The site on this bacterial polymerase nucleotidyl transferase domain-containing protein posed a problem of mixed chemistry. Its largely helical surface set leucines and an isoleucine beside acidic side chains, so an antibody had to cover the hydrophobic groups without leaving carboxylates cut off from water or a partner.

The target sequence: MMLREQQKVNLKIILTERLKISYSEIAEFCQRWNITELALFGSVLREDFHPNSDIDILVVYDSSCQLTLSKLLDMQEELEIKFGRAVDLVEKAMIKNPYRLANILNTYQVIYAKQ

The starting antibody Fv: VH: EVQLVQSGAEVKKPGESLKISCKGSGYTLTIRSIGWVRQMPGKGLEWMGYINLQINLARYSEKFKVQVTISADKSISTAYLQWSSLKASDTAMYYCARIYRSHDSGVYLDVWGQGTLVTVSS VL: DIVMTQTPLSLSVTPGQPASISCRSSQSLLFSPDENYLHWYLQKPGQSPQLLIYEASNRFSGVPDRFSGSGSGTDFTLKISRVEAEDVGVYYCMQLNNRSATFGQGTKVEIK

In silico complex, binder last:
């Protein structure tokens, strides 16, 4: 195992056991909310994930549509219902710190991509 | 119209538990989330966290994450703020407020409760 | 966490004169092209806070037009064109997003 890969867990296990959600359910959510890419990052991908951990999710919103904070909150709350856990939902274009963005993009796992 | 009515003032000793309430009245179907705000004597406003009553999920600011419990009873449109063991430093006014949301605008606190004064004296 | 810094912390104003309060955030509050998640509240003596301005520049219902908000990103201003006795109290800027909320320290406005 390479050191920089961090102790990643198999994606099938993450979706079925940690999130209890299918790829088709994720795809339906993304299509309905105009999300072109959805990825997991943070501890949900690692072995140090525990019952009180938040689910960190990165999304890319369709640039032809307008995202509002109210919509982002609606998306976040819907995911919280589906996962039964707190979700920290982040939209990629809203990340202003380039080092934080680079770290996320080096460690994330895409689970939905349009096209 | 929506109103938020908070429970009455409390005088407690260090180490005691306390649960205060914030009950919605009026058009309560519009109450989705309630935030809690602390104001220590002579000090400014501090955000503590909020609860979404529909899904019973609370979020806390980092400062308050282990100090209080935020809960709700959706059936009576009521949010709660709770301490398991009060400290003298918990002496403050505590406000609740509705987090307003609309489809095409932002998110802000538009309706506030009257406040609950909590006094913890050693 | 986002830090909100108000200046001045205290302001004495002659009735009928203008007042201006600055709020600076440690991070941009611009969520989308025109959405700034910055709000202004007034707490009059002995009262709960009340909303004045939402999303940087929109007056809340019932707020007199002598109150105006401006700014974007990290720098915001609340202006009172002619201060009246009823405007006495502490003014707070506040940011609120899906992850956090923060108040400024407050600006006490008094009449000379």
């Amino acid at each position: 195992m390479m050191l920089r890969e961090q102790q990643k867990v198999n994606l099938k296990i993450i979706l079925t056991e940690r999130l209890k959600i299918s790829y088709s359910e994720i795809a339906e959510f993304c299509q309905r909310w105009n999300i072109t890419e959805l990825a997991l990052f943070g501890s949900v991908l690692r072995e140090d994930f525990h019952p009180n951990s938040d689910i960190d999710i990165l999304v890319v919103y369709d640039s032809s549509c307008q995202l509002t904070l109210s919509k982002l909150l609606d998306m976040q709350e819907e995911l919280e219902i589906k996962f039964g856990r707190a979700v920290d939902l982040v939209e990629k274009a809203m990340i202003k710190n380039p080092y934080r963005l680079a770290n996320i993009l080096n460690t994330y796992q895409v689970i939905y991509a349009k096209q | 119209e929506v109103q938020l009515v908070q429970s009455g003032a409390e005088v407690k000793k260090p180490g005691e538990s306390l649960k205060i309430s914030c009950k919605g009245s009026g058009y309560t179907l519009t109450i989705r989330s309630i935030g809690w705000v602390r104001q220590m004597p002579g000090k400014g406003l501090e955000w503590m966290g909020y609860i979404n009553l529909q899904i019973n999920l609370a979020r806390y600011s980092e400062k308050f994450k282990v100090q209080v419990t935020i809960s709700a009873d959706k059936s009576i449109s009521t949010a709660y703020l709770q301490w398991s063991s009060l400290k003298a430093s918990d002496t403050a006014m505590y406000y609740c407020a509705r987090i307003y949301r609309s489809h095409d605008s932002g998110v802000y606190l538009d309706v506030w409760g009257q406040g609950t004064l909590v006094t913890v004296s050693s | 966490d986002i830090v909100m810094t108000q200046t001045p912390l205290s302001l004495s104003v002659t009735p009928g004169q203008p007042a201006s309060i600055s709020c600076r955030s440690s991070q941009s509050l611009l969520f989308s092209p025109d959405e700034n998640y910055l709000h202004w509240y007034l707490q009059k003596p002995g009262q709960s806070p009340q909303l004045l301005i939402y999303e940087a520049s929109n007056r809340f219902s019932g707020v007199p037009d002598r109150f105006s908000g401006s700014g974007s990103g990290t720098d915001f201003t609340l202006k009172i064109s002619r201060v009246e006795a009823e405007d006495v109290g502490v003014y707070y800027c506040m940011q609120l997003n899906n992850r956090s909320a923060t108040f400024g320290q407050g600006t006490k406005v008094e009449i000379k």

All structures and outcomes here came from computational prediction, and none was measured in an experiment. Numbering runs sequentially along each chain rather than by an antibody convention. Each mutant was compared with the parent sequence, the best design up to that point, and its replacements were kept only if predicted affinity rose.

## Mutant 1: heavy-chain 59 and 102

Glutamine in place of heavy-chain Arg59, with lysine in place of heavy-chain Ser102, was predicted to impair binding severely. Arg59 had formed a salt bridge with target Glu80 and a hydrogen bond to the backbone of target Val87; glutamine managed only a hydrogen bond to Glu80. Lys102 preserved the backbone hydrogen bond to target Ser70, making the lost arginine the likelier, though unproven, cause.

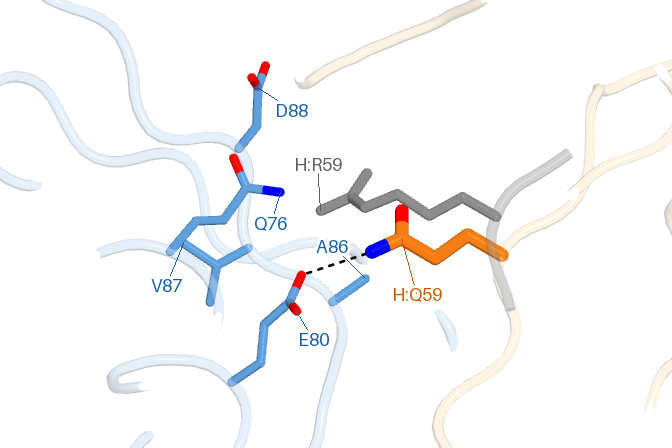
Glutamine (orange) in place of heavy-chain Arg59 (gray), with target Gln76, Glu80, Ala86, Val87 and Asp88 in blue. Only one of the repeated predictions is pictured each time, with dashes for its possible hydrogen bonds; a bond that most other predictions lack is treated as absent in the text.

## Mutant 2: light-chain 99

With tyrosine in place of light-chain Arg99, predicted affinity was lower. Arginine had rested against target Asp88, whereas tyrosine lay on target Leu73. New hydrogen bonds formed elsewhere, but light-chain Asn97 left target Leu69, and light-chain Asn98 lost target Leu72 and the Leu89 backbone. A rigid ring may have suited this spot less than a flexible chain.

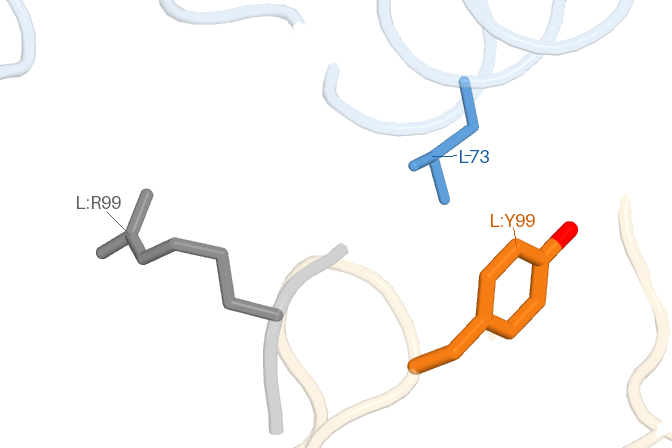
Tyrosine in place of light-chain Arg99 near target Leu73, with the old binder laid onto the new pose.

## Mutant 3: heavy-chain 57, light-chain 98

Lysine in place of heavy-chain Leu57 and serine in place of light-chain Asn98 were together expected to reduce affinity. Leucine had covered target Glu80 and Ala86, while lysine found no stable partner. Asn98 had nestled among target Leu69, Leu72 and Leu73, hydrogen-bonding to Gln76 and the Leu89 backbone; the shorter serine reached only Leu73. Either loss could have outweighed a new salt bridge between light-chain Arg99 and target Asp88.

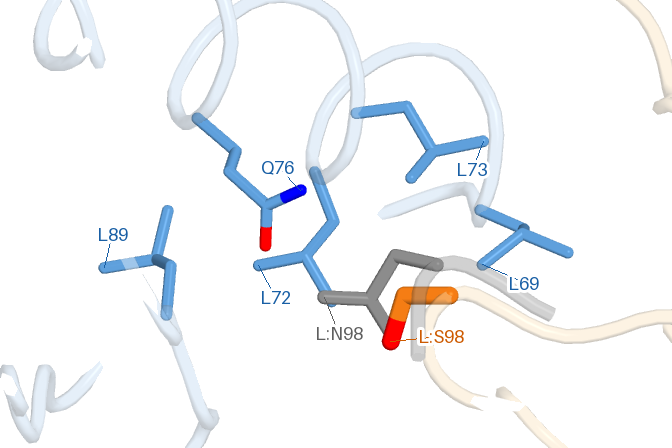
Serine in place of light-chain Asn98, with target Leu69, Leu72, Leu73, Gln76 and Leu89.

## Mutant 4: heavy-chain 52, light-chain 99

Glutamine in place of heavy-chain Asn52, with methionine in place of light-chain Arg99, left predicted affinity about the same. Glutamine retained the hydrogen bond to target Glu77 and added packing against it, while methionine gave up target Asp88 and only grazed Leu73. Light-chain Asn97 and Asn98 lost the same contacts as in mutant 2, so those losses were either tolerable or offset here.

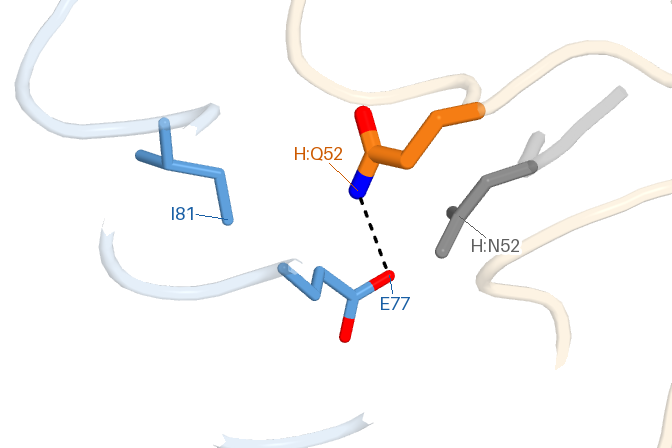
Glutamine in place of heavy-chain Asn52, beside target Glu77 and Ile81.

## Mutant 5: light-chain 33

Aspartate in place of light-chain Pro33 was predicted to improve binding, and it entered the parent sequence. Proline had made no lasting contact, but aspartate lay against target Gln66 and Thr68, and neighbouring light-chain Ser32 gained a hydrogen bond to target Glu91. Removing proline's backbone constraint may have let CDR-L1 settle against this polar target loop.

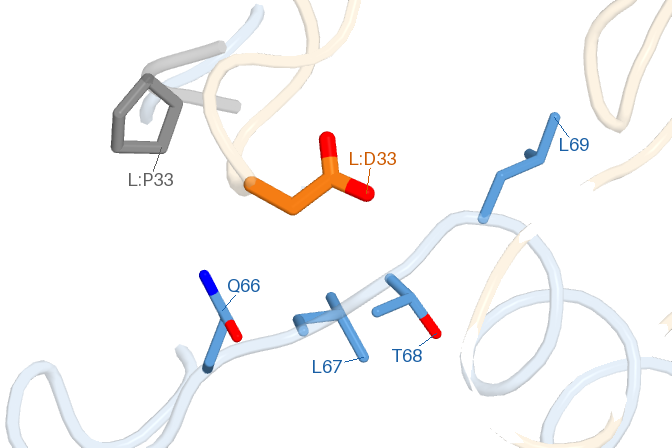
Aspartate in place of light-chain Pro33 near target Gln66 to Leu69, with the old binder laid onto the new pose.

## Mutant 6: heavy-chain 52, light-chain 32

Phenylalanine in place of heavy-chain Asn52, with glycine in place of light-chain Ser32, was expected to enhance affinity, and both were carried forward. The ring exchanged a hydrogen bond to target Glu77 for packing on Glu77 and Ile81. Glycine lost the bond to target Glu91 and just brushed Met94. Nonpolar cover for the helix plausibly helped, although the two contributions could not be separated.

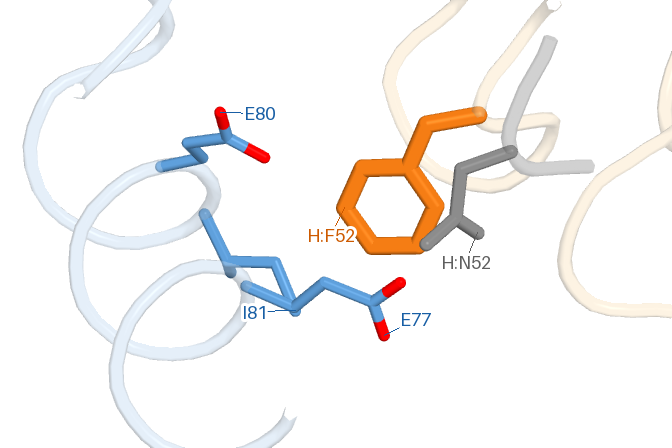
Phenylalanine in place of heavy-chain Asn52, with target Glu77, Glu80 and Ile81.

## Mutant 7: heavy-chain 52, light-chain 34

With arginine in place of heavy-chain Phe52 and asparagine in place of light-chain Asp34, predicted affinity was far lower. Arginine formed salt bridges with target Glu77 and Glu80 but abandoned Ile81, and Asn34 lost a faint contact with target Gln66. The new ion pairs may not have repaid the lost hydrophobic packing, particularly as heavy-chain arginines already engaged both glutamates.

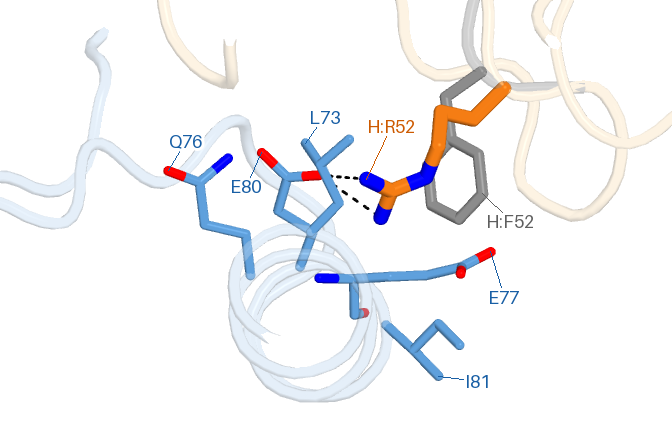
Arginine in place of heavy-chain Phe52, with target Leu73, Gln76, Glu77, Glu80 and Ile81.

## Mutant 8: heavy-chain 52 and 59

Tryptophan in place of heavy-chain Phe52 and tyrosine in place of heavy-chain Arg59 were expected to reduce affinity sharply. The antibody could not be placed reliably on the target, leaving no new contacts to interpret. Tyrosine could not have reproduced the salt bridge to target Glu80, and two large rings may have crowded CDR-H2, but the cause remained uncertain.

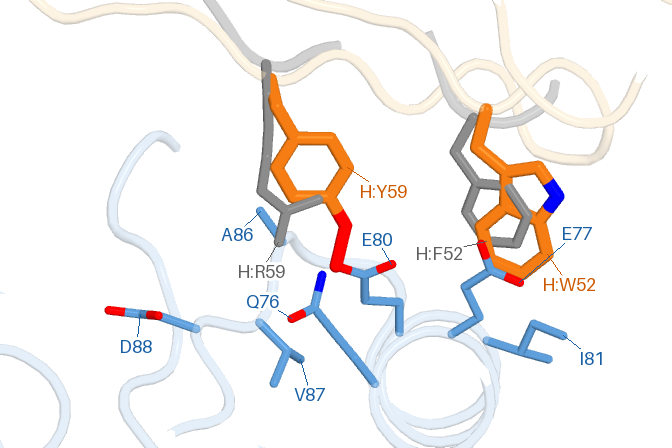
Tryptophan and tyrosine in place of heavy-chain Phe52 and Arg59, with target residues including Glu77, Glu80, Ile81 and Val87.

## Mutant 9: heavy-chain 101 and 102

Tyrosine in place of heavy-chain Arg101, with arginine in place of heavy-chain Ser102, made little difference to predicted binding. The salt bridges to target Asp74 and Glu77 disappeared, yet tyrosine still covered Leu73 and both packed against and hydrogen-bonded to Glu77. Arg102 kept the backbone bond to target Ser70. The ring's packing may have compensated for the missing ion pairs.

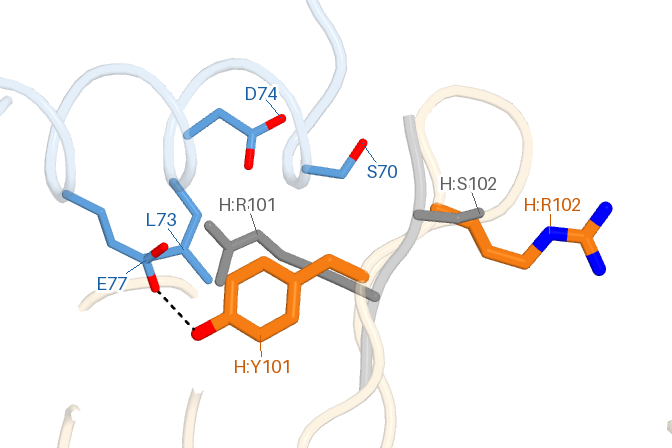
Tyrosine and arginine in place of heavy-chain Arg101 and Ser102, with target Ser70, Leu73, Asp74 and Glu77.

## Mutant 10: heavy-chain 54, light-chain 37

With glutamate in place of heavy-chain Gln54 and isoleucine in place of light-chain Tyr37, predicted affinity was higher, and both joined the parent sequence. Each kept its predecessor's partner, target Ile81 and Leu69 respectively. Light-chain Asp34 gained a hydrogen bond to target Gln66, while light-chain Glu35 stopped packing against target Leu69. These small shifts did not clearly explain the gain.

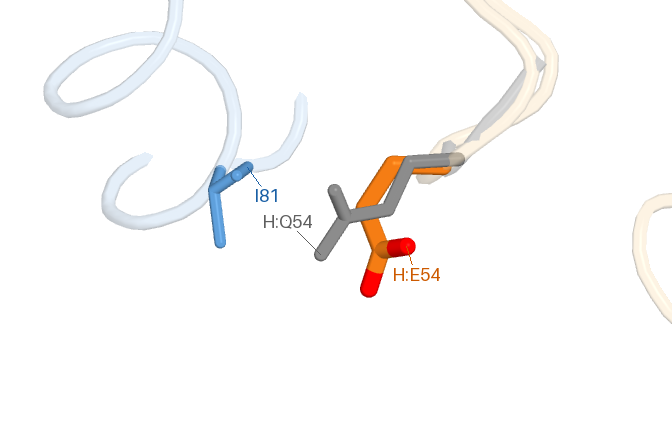
Glutamate in place of heavy-chain Gln54, beside target Ile81.

## Mutant 11: light-chain 97

Isoleucine in place of light-chain Asn97 left predicted affinity essentially unchanged. Although more hydrophobic, it only skimmed target Leu69, against which asparagine had packed. Light-chain Asn98 also lost its contact with target Leu73 and its hydrogen bond to Gln76, at no evident net cost.

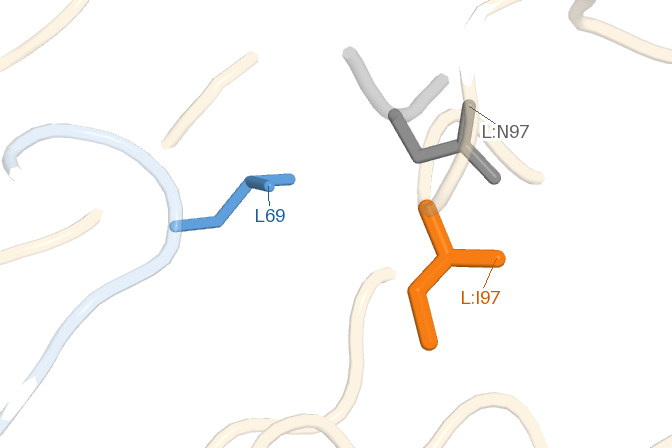
Isoleucine in place of light-chain Asn97, beside target Leu69.

## Mutant 12: heavy-chain 52, light-chain 98

Lysine in place of heavy-chain Phe52, with valine in place of light-chain Asn98, was predicted to impair binding. Lysine traded packing on target Glu77 and Ile81 for a salt bridge to Glu80, much as arginine had traded away Ile81. Valine touched target Leu69 and Leu73, but its side chain could not hydrogen-bond to Gln76 or the Leu89 backbone. Either replacement could have been responsible.

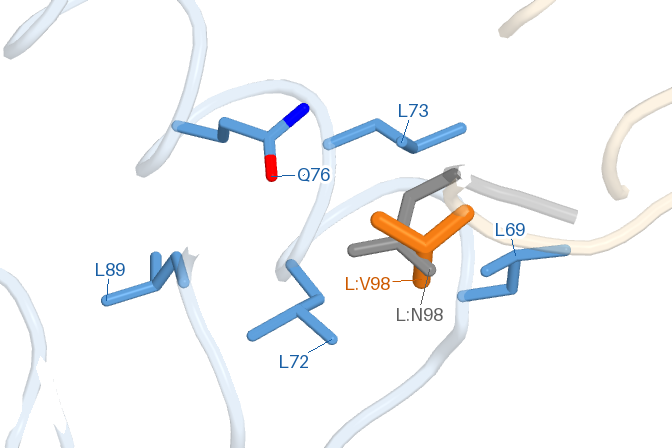
Valine in place of light-chain Asn98, with target Leu69, Leu72, Leu73, Gln76 and Leu89.

## Mutant 13: heavy-chain 102

Proline in place of heavy-chain Ser102 was expected to leave affinity much as it was. Proline, which lacks an amide hydrogen, lost the backbone bond to target Ser70, while light-chain Asn98 picked up target Leu69. That bond seemed either minor or easily compensated.

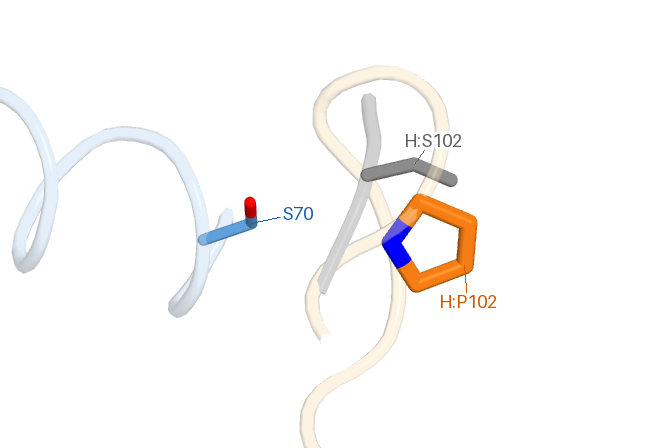
Proline in place of heavy-chain Ser102, beside target Ser70.

## Mutant 14: heavy-chain 107, light-chain 97

Threonine in place of heavy-chain Val107 and methionine in place of light-chain Asn97 lowered predicted affinity. Valine had spanned target Leu69, Ser70 and Leu73, whereas the similarly shaped but polar threonine held only Leu73. Methionine also let go of target Leu69. Uncovering that leucine from both chains probably accounted for the decline.

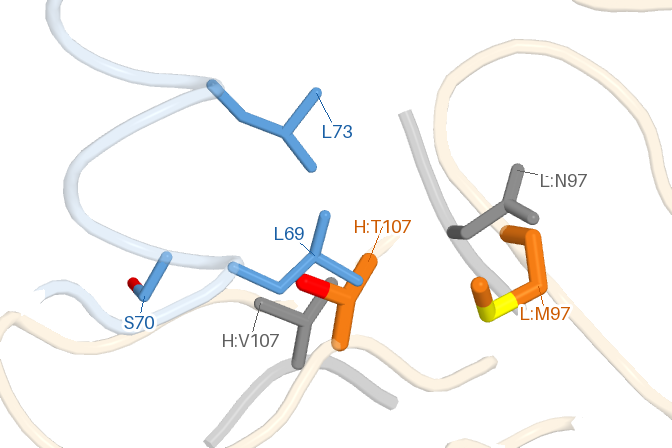
Threonine in place of heavy-chain Val107 and methionine in place of light-chain Asn97, with target Leu69, Ser70 and Leu73.

## Mutant 15: heavy-chain 101, light-chain 37

Glutamine in place of heavy-chain Arg101, with phenylalanine in place of light-chain Ile37, was expected to reduce affinity. The salt bridges to target Asp74 and Glu77 became hydrogen bonds, and contact with Ser70 was lost. Glutamine offered neither arginine's charge nor tyrosine's broad face, which may have mattered. Phenylalanine still met target Leu69, but restoring a ring there could also have contributed.

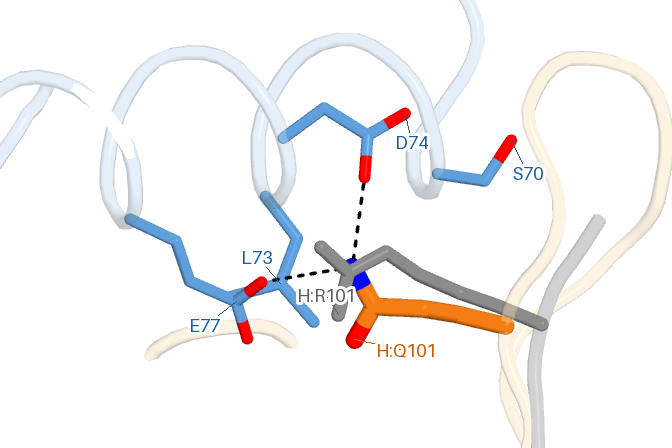
Glutamine in place of heavy-chain Arg101, with target Ser70, Leu73, Asp74 and Glu77.

## Mutant 16: heavy-chain 102

Arginine in place of heavy-chain Ser102, this time alone, had no appreciable effect on predicted affinity. The hydrogen bond to target Ser70 persisted, as suited a contact made through the binder's backbone. Light-chain Asp34 lost its bond to target Gln66 without apparent penalty.

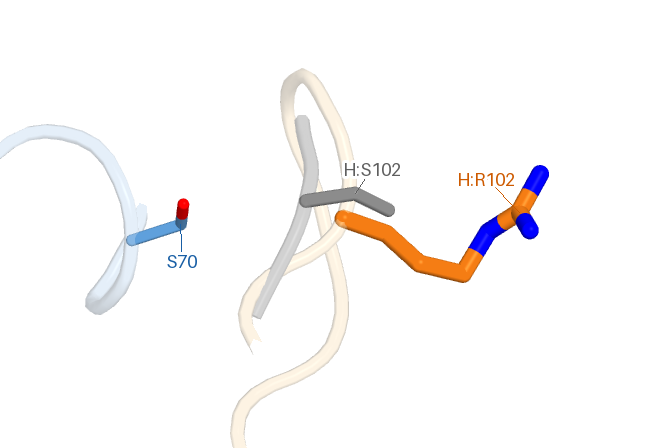
Arginine in place of heavy-chain Ser102, beside target Ser70.

## What the predictions favored

The best design was mutant 10, with predicted affinity far higher than at the start and a confidently modelled interface. It had acquired heavy-chain Phe52 and Glu54 and light-chain Gly32, Asp33 and Ile37.

Its sequence: VH: EVQLVQSGAEVKKPGESLKISCKGSGYTLTIRSIGWVRQMPGKGLEWMGYIFLEINLARYSEKFKVQVTISADKSISTAYLQWSSLKASDTAMYYCARIYRSHDSGVYLDVWGQGTLVTVSS VL: DIVMTQTPLSLSVTPGQPASISCRSSQSLLFGDDENILHWYLQKPGQSPQLLIYEASNRFSGVPDRFSGSGSGTDFTLKISRVEAEDVGVYYCMQLNNRSATFGQGTKVEIK

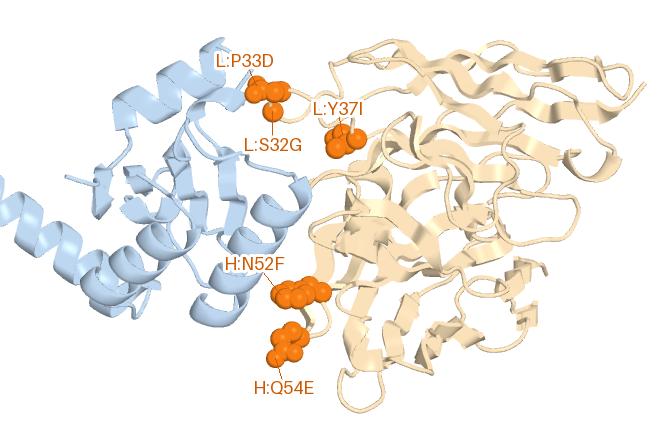
The final complex, with the target pale blue, the binder pale orange and side chains that differ from the start as orange spheres.

Along the target's acidic helix, the predictions favored arginines combined with nonpolar cover. Heavy-chain Arg32, never varied, and Arg101 paired with target Asp74 and Glu77, heavy-chain Arg59 held target Glu80, and heavy-chain Phe52 covered target Ile81. Heavy-chain position 101 also tolerated tyrosine, and position 102 accepted very different side chains.

Around the target's leucines, the favored arrangement was hydrophobic heavy-chain Val107 and light-chain Phe31 and Ile37, with light-chain Asn98 supplying hydrogen bonds alongside. Aspartate in place of light-chain Pro33 was the only replacement predicted to improve binding when tested alone.

The predictions argued against tyrosine at light-chain 99. Less certainly, because the replacements came in pairs, they disfavored a positive charge at heavy-chain 52, a polar residue at heavy-chain 107, and the loss of heavy-chain Arg59 or light-chain Asn98. Overall, they favored keeping the target's hydrophobic side chains covered over adding further salt bridges.